Changing a minibinder against an AtuA-like ferredoxin-fold protein

The target is an AtuA-like ferredoxin-fold domain-containing protein, possibly just one domain of it.

Target sequence: MGIPVHELAHARAGDKGDTSNIGVFGYDDDSYQILKKELTATHVENELEEIVEGSVTRYDLPQLNGFNFVLEGALAGGVTTSARIDTHGKSLSYALLDIEVDHSYDC

Starting binder sequence: PTADEIVELLFSAKSEKEFQKYEDELIEAWEKKNGKKISKQKAEQFAFLVQLAEEFKAEGYSKSIQESLKEELKELANQ

Predicted starting complex, target first:
């Protein structure tokens, strides 16, 4: 059973041009360490596969306890995308914040 | 001016135009120092951190958080 990212971090969209950048910033060092281990680019790609048709890349920003997630091909979906996502980058940040990560690792 | 000096000036910027100017100057300084053209990937990382700097200033983030961002930007500029 996981917990949503928003319990560990806040996020903000930096959408500019043809890619979507989502900054994710852990509230403290402990939150950052959990996210560093569990919120991988692959995990994000899998969780958001219905919204992001391209790849996801994660760049670590350790001085900020955070990450820059670059999402290629975001919002390539149909009409349901526009109904659920008001703005390109802002809606992606909310979707990312709802992803669950395993805080208490129970393999 | 050095990349570190440009980063310091960037955190004193007062307009979107000034932030863009310093972003361009950082990229130019990086290319001059490294003797090569910046990759698309690295240029995008600069753009993201510069946009954060503008947003953190506009939203009144603490000085310690802005200093942490300044250090991330300096680290990127020296890679």
């Amino acid at each position: 059973m996981g917990i949503p990212v928003h319990e560990l971090a806040h996020a903000r969209a930096g959408d500019k041009g043809d890619t979507s950048n989502i900054g994710v910033f852990g509230y403290d060092d402990d939150s950052y360490q959990i996210l560093k281990k569990e919120l991988t680019a692959t995990h994000v790609e899998n969780e958001l596969e219905e919204i992001v048709e391209g790849s996801v890349t994660r760049y670590d920003l350790p001085q900020l306890n955070g990450f820059n997630f670059v999402l290629e091909g975001a919002l390539a979906g149909g009409v349901t995308t526009s109904a659920r996502i008001d703005t390109h980058g802002k809606s992606l940040s909310y979707a990312l914040l709802d992803i669950e990560v395993d805080h208490s690792y129970d393999c | 001016p050095t990349a570190d000096e440009i980063v310091e000036l960037l955190f004193s910027a007062k307009s979107e135009k000034e932030f863009q100017k310093y972003e361009d100057e950082l990229i130019e300084a990086w290319e001059k120092k490294n003797g090569k053209k910046i990759s698309k990937q690295k240029a995008e990382q600069f753009a993201f951190l510069v946009q954060l700097a503008e947003e953190f200033k506009a939203e009144g983030y603490s000085k310690s958080i802005q200093e942490s961002l300044k250090e991330e930007l300096k680290e990127l500029a020296n890679q």

Every structure here, and every gain, loss or lack of effect, is computed rather than measured.

The first mutant combines Phe48→Met, Leu49→Lys, Glu72→Asp and Glu75→Met in the binder. Phe48 lies against target Asn21, Gly23 and Asn68, and Leu49 against target Leu61. Glu72 contacts target Leu61, Leu64 and Gln63, hydrogen-bonding to the Gln63 backbone, while Glu75 grazes Gln63. The set is predicted to diminish binding sharply, and no reliable pose emerges. Losing an aromatic ring and putting a charge beside a leucine are both plausible causes.

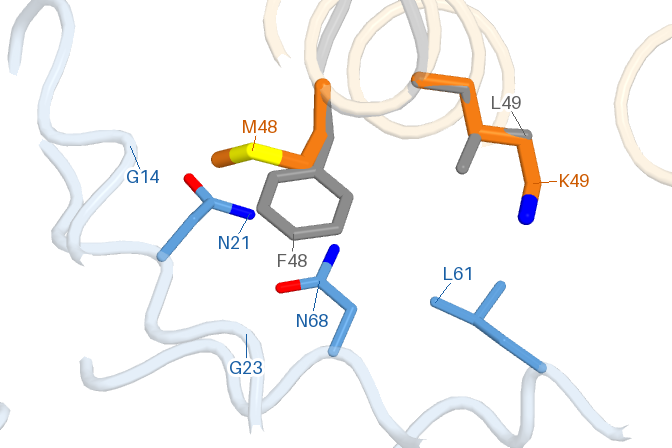
Phe48→Met and Leu49→Lys, overlaid on the earlier pose near target Asn21, Gly23, Leu61 and Asn68, with old side chains gray, new ones orange and target residues blue. In every panel, a dashed line is a polar contact in that particular model; the description keeps to bonds found in a majority of the models.

Again from the starting sequence come Leu49→Tyr, Glu55→Gln and Phe56→Tyr, all in binder helix 3. Leu49 meets target Leu61, Glu55 forms a salt bridge with target Arg12, and Phe56 brushes Arg12 and Leu64. These changes are expected to hurt badly, leaving the binder's placement uncertain. Glutamine cannot supply the charge for a salt bridge, and tyrosine may crowd position 49.

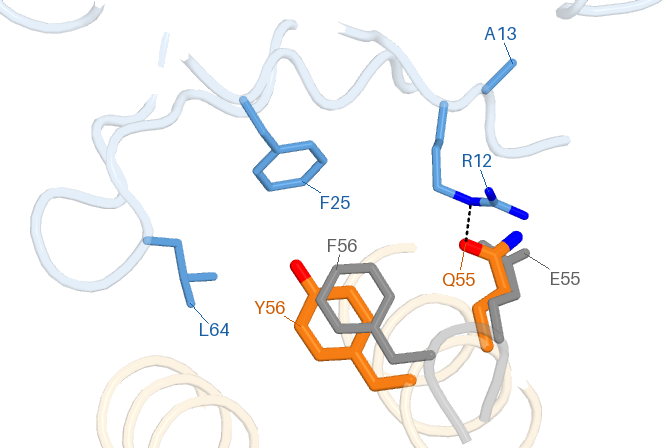
Glu55→Gln and Phe56→Tyr with target Arg12, Phe25 and Leu64.

Phe48→His comes with Gln51→Met, Tyr61→Thr and Glu71→Arg. Besides the Phe48 patch, this involves Gln51 against target Gly14, Tyr61 hydrogen-bonded to target Arg12, and Glu71 just reaching target Gln63. Predicted binding falls steeply. There is no dependable pose, but a more polar ring at 48 and a much shorter residue at 61 could both weaken the fit.

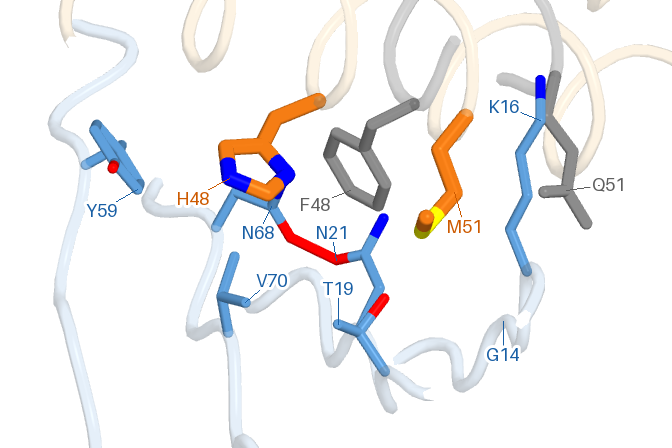
Phe48→His and Gln51→Met with target Gly14, Asn21 and Asn68.

Glu44→Ala alone changes a helix 3 residue that sits near the like charge of target Asp18. It is predicted to boost binding, and the mutant becomes the parent sequence, the design on which further changes are built. Ala44 rests against target Thr19, and Phe48 now also reaches target Phe25. Removing the repulsion probably lets the helix settle more comfortably.

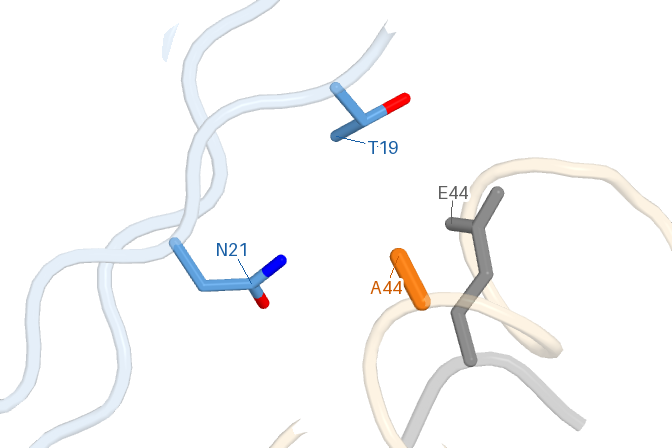
Glu44→Ala with target Thr19 and Asn21.

Ala47→Asp, Phe48→Asn and Gln51→Arg alter one stretch of helix 3. Ala47 touches target Lys16, Phe48 covers its patch, now including Gly14 and Phe25, and Gln51 hydrogen-bonds to the backbone of target Ala13. A large loss of binding is predicted, with no trustworthy pose. Small, polar asparagine may leave the patch uncovered, although the added charges could also matter.

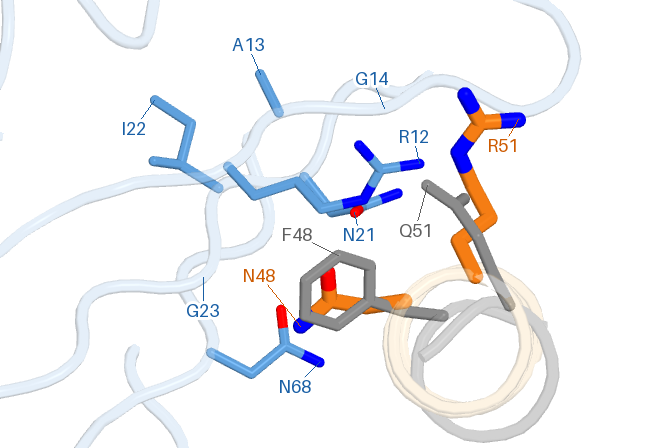
Phe48→Asn and Gln51→Arg with target Ala13, Gly14, Asn21, Gly23 and Asn68.

Another mutant carries Lys42→Arg, Gln45→Asn and Glu72→Gln. Lys42 has no lasting contact, Gln45 leans on target Tyr59, and Glu72 lies along target Leu61, Gln63 and Leu64. The combination is expected to help and becomes the parent sequence. Arg42 makes a backbone hydrogen bond with Tyr59, Asn45 keeps Tyr59 and adds a hydrogen bond to target Asn68, and Gln72 preserves the old contacts without a charge. Ala44 also shifts from target Thr19 to Val70. The new hydrogen bonds may explain the gain, but no change is tested separately.

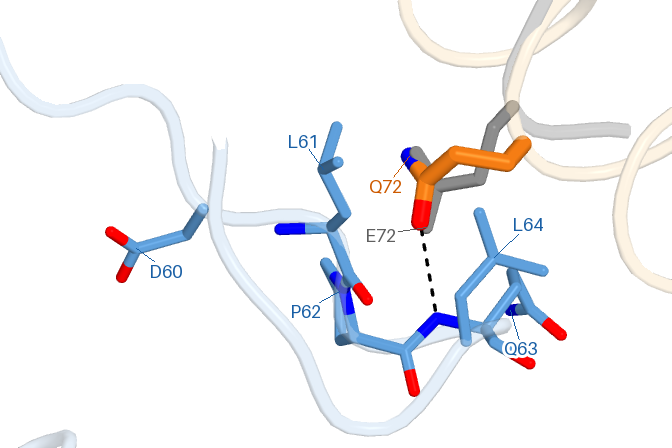
Glu72→Gln with target Leu61, Gln63 and Leu64.

Glu23→Asp, Arg42→Lys, Asn45→Asp and Glu55→Asp come next. Glu23, in helix 2, and Glu55 form salt bridges with target Lys16 and Arg12 respectively, while Arg42 and Asn45 hold target Tyr59 and Asn68. Conservative as they look, the changes are predicted to diminish binding greatly, and no clear pose results. One suspect is Asp45, which brings in a charge and cannot donate the hydrogen bond that an amide can.

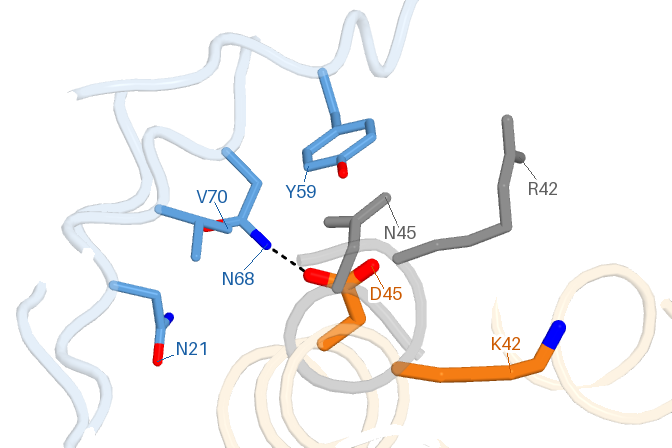
Asn45→Asp and Arg42→Lys with target Tyr59 and Asn68.

Gln41→Ala trims a side chain that contacts target Tyr59 and Val70 and hydrogen-bonds to the target's Glu72. Predicted binding stays about the same, so the parent sequence is kept. Alanine still touches Tyr59 and Val70, suggesting that the hydrogen bond is dispensable. Elsewhere, binder Glu59 and Tyr61 lose their links to target Arg12.

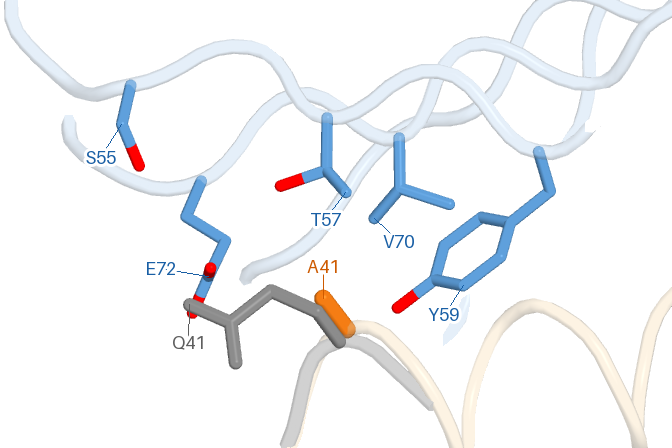
Gln41→Ala with target Tyr59, Val70 and Glu72.

Ala44→Asp replaces the methyl group that sits against target Val70. This is expected to hurt, even though Asp44 finds a hydrogen bond to target Thr19. Both acids tried here fare worse than alanine, so negative charge seems unwelcome, perhaps because target Asp18 is nearby.

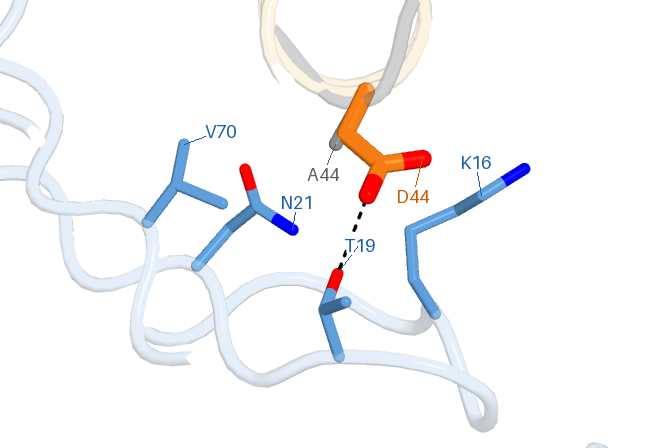
Ala44→Asp with target Thr19 and Val70.

Glu55→Asp, now alone, shortens a salt-bridge partner of target Arg12. It is predicted to leave binding essentially unchanged and is not adopted. The bridge survives, so either acid apparently reaches the flexible arginine.

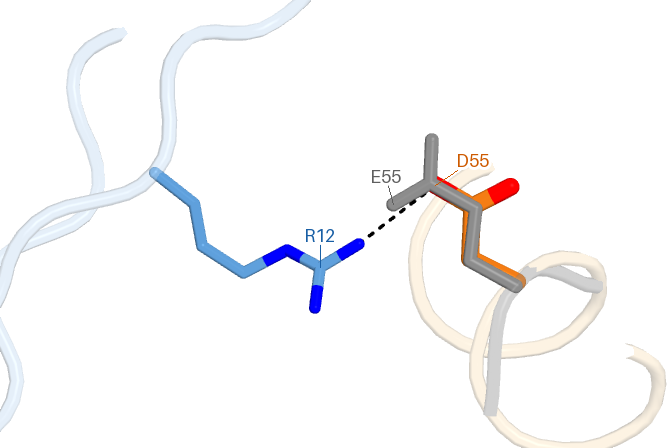
Glu55→Asp with target Arg12.

Asn45→Tyr, Leu49→Val, Phe56→Leu and Gln72→Asn are made together. Asn45 meets target Tyr59 and Asn68, Leu49 meets Leu61, Phe56 skims Arg12, and Gln72 follows the target loop around Gln63. The mutant is expected to hurt binding severely and yields no convincing pose. Tyrosine may be too bulky at 45, while the shorter residues at 49 and 72 may fall short of their partners.

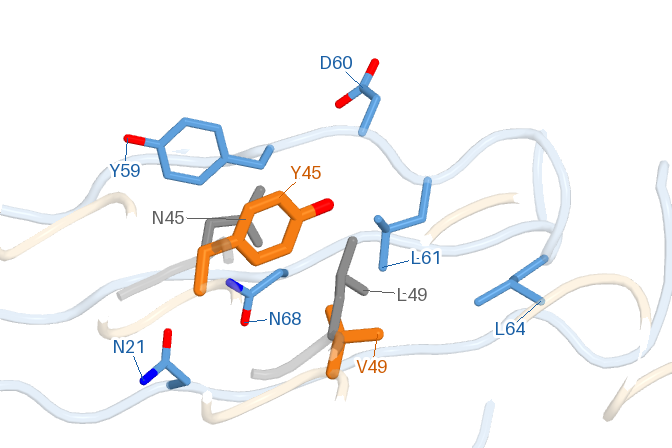
Asn45→Tyr and Leu49→Val with target Tyr59, Leu61 and Asn68.

Tyr61→Leu changes the binder loop residue that hydrogen-bonds to target Arg12. The prediction is diminished binding, with leucine making no stable target contact. The lost bond may contribute, but it also vanishes in the neutral Gln41→Ala mutant, so the ring itself may matter.

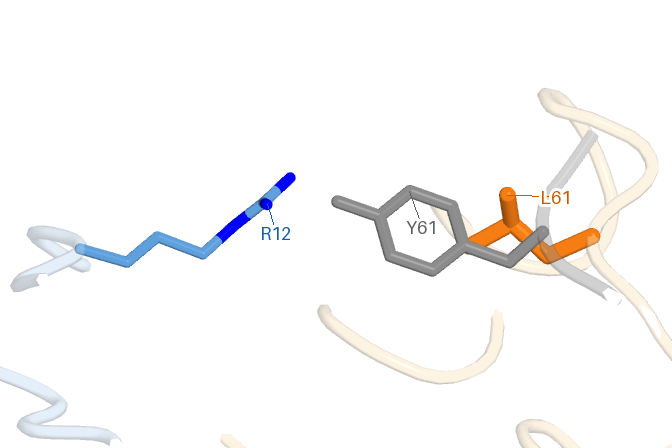
Tyr61→Leu with target Arg12.

Ser39→Met, Asn45→Met and Phe48→His affect a loop residue that grazes target Tyr59, the hydrogen-bond partner of target Asn68, and the central ring. Together they are predicted to diminish binding heavily. Met39 makes no persistent contact, and Met45 touches Tyr59 and Asn68 without the hydrogen bond. His48 bonds to the backbone of target Gly23 but loses Gly14 and Phe25. A new polar contact apparently does not make up for what is lost.

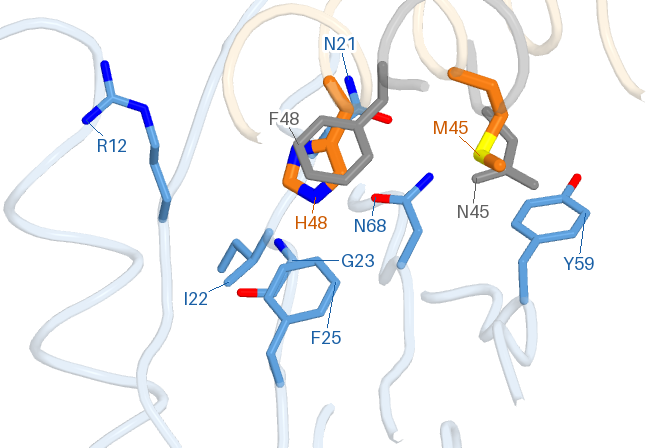
Phe48→His and Asn45→Met with target Asn21, Gly23, Phe25, Tyr59 and Asn68.

Gln41→Ala and Glu55→Asp return, joined by Glu71→Met and Leu76→Phe in helix 4. Gln41 touches target Tyr59, Val70 and Glu72, Glu55 pairs with Arg12, Glu71 rests on Gln63, and Leu76 has no regular partner. This mutant is predicted to boost binding and becomes the parent sequence. Ala41 contacts target Thr57 and Tyr59, Asp55 keeps the bridge, Met71 stays on Gln63, and Phe76 reaches Tyr59. Since the first two changes are neutral alone, the helix 4 pair may be responsible, perhaps through the new aromatic contact, though neither is isolated.

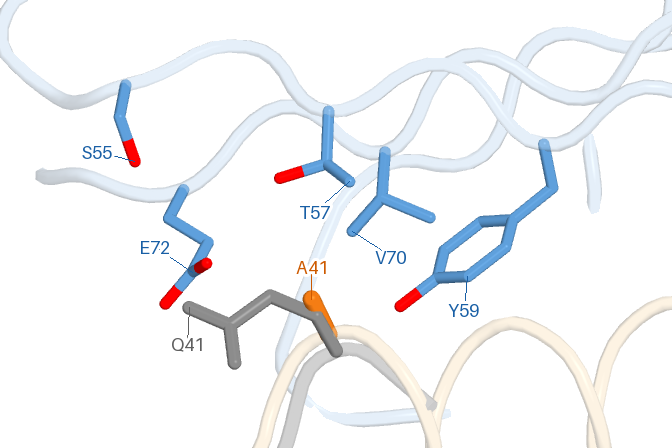
Gln41→Ala with target Thr57, Tyr59, Val70 and Glu72.

In Glu59→Leu, Ser68→Arg and Met71→Ile, the old residues form a salt bridge with target Arg12, brush Gln63 and Leu64, and rest on Gln63, respectively. Little net effect on binding is expected, and the parent sequence stays. Leu59 loses the bridge, Arg68 remains peripheral, and Ile71 keeps Gln63. The Glu59 bridge seems expendable while Asp55 is present, unless the other changes compensate.

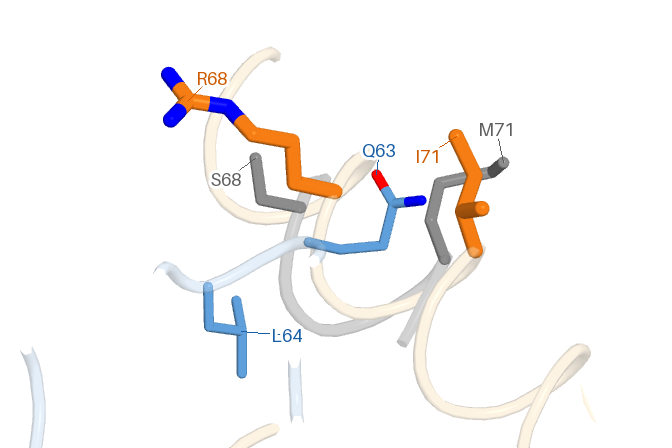
Ser68→Arg and Met71→Ile with target Gln63 and Leu64.

Ser39→Phe, Arg42→Met, Ala44→Ser and Phe48→Leu follow. Ser39 and Arg42 lie by target Tyr59, Ala44 on Val70, and Phe48 on its usual patch. Predicted binding drops drastically, and the pose cannot be determined. Leucine is hydrophobic but lacks a flat face, which may matter over target Gly23, though the other changes could share the blame.

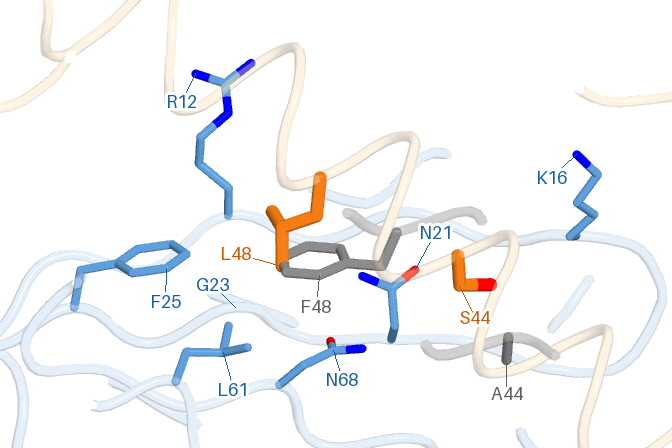
Phe48→Leu and Ala44→Ser with target Asn21, Gly23, Phe25 and Asn68.

Phe56→His, Glu59→Ala and Glu75→Arg replace a faint contact with target Arg12, a salt bridge to it, and a hydrogen bond to target Gln63. They are expected to hurt. His56 and Ala59 hold no contact, and Arg75 only skims target Pro62 and Gln63. Because losing the Glu59 bridge was tolerated before, the lost Gln63 bond or the more polar residue at 56 is a likelier cause.

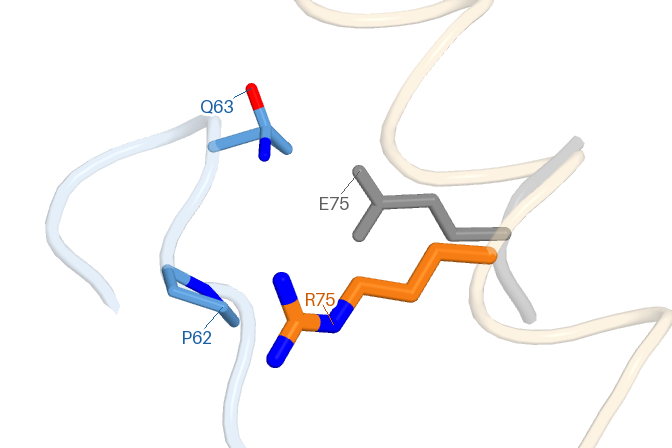
Glu75→Arg with target Pro62 and Gln63.

The best design carries Gln41→Ala, Lys42→Arg, Glu44→Ala, Gln45→Asn, Glu55→Asp, Glu71→Met, Glu72→Gln and Leu76→Phe. It is predicted to bind far better than the starting design, with a confidently modelled interface.

Final binder sequence: PTADEIVELLFSAKSEKEFQKYEDELIEAWEKKNGKKISKARAANFAFLVQLAEDFKAEGYSKSIQESLKMQLKEFANQ

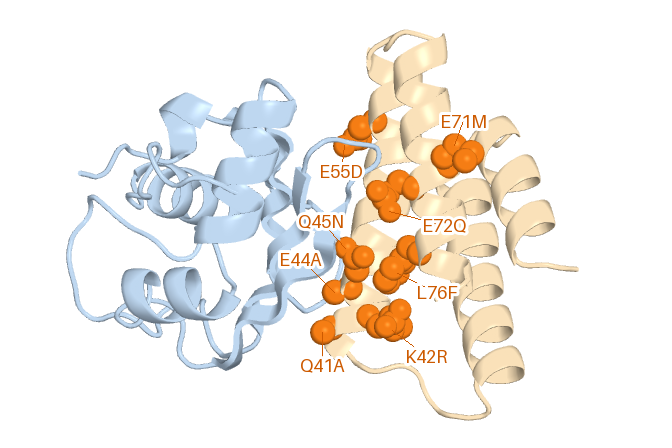
The final complex, with the target pale blue, the binder pale orange and side chains that differ from the start shown as orange spheres.

Across the target's strands, the predictions favor Phe48 over target Asn21, Gly23, Phe25 and Asn68, and Leu49 against target Leu61. Every mutant replacing either fares far worse, though always alongside other changes. Position 44 favors a small, uncharged residue, and alanine suffices at 41. Target Tyr59 is well served by Arg42, Asn45 and Phe76, with Asn45 also bonding to Asn68.

At target Arg12, the predictions favor an acid of either length at 55 and tyrosine at 61, while Glu59 appears optional. Along the target loop at Gln63 and Leu64, they favor Leu69, a hydrophobic residue at 71, and Gln72 and Glu75 as hydrogen-bond partners. They argue most directly against an acid at 44 or leucine at 61, and more tentatively against losing the phenyl ring at 48, putting charge or bulk at 45 or 49, or shortening residue 72.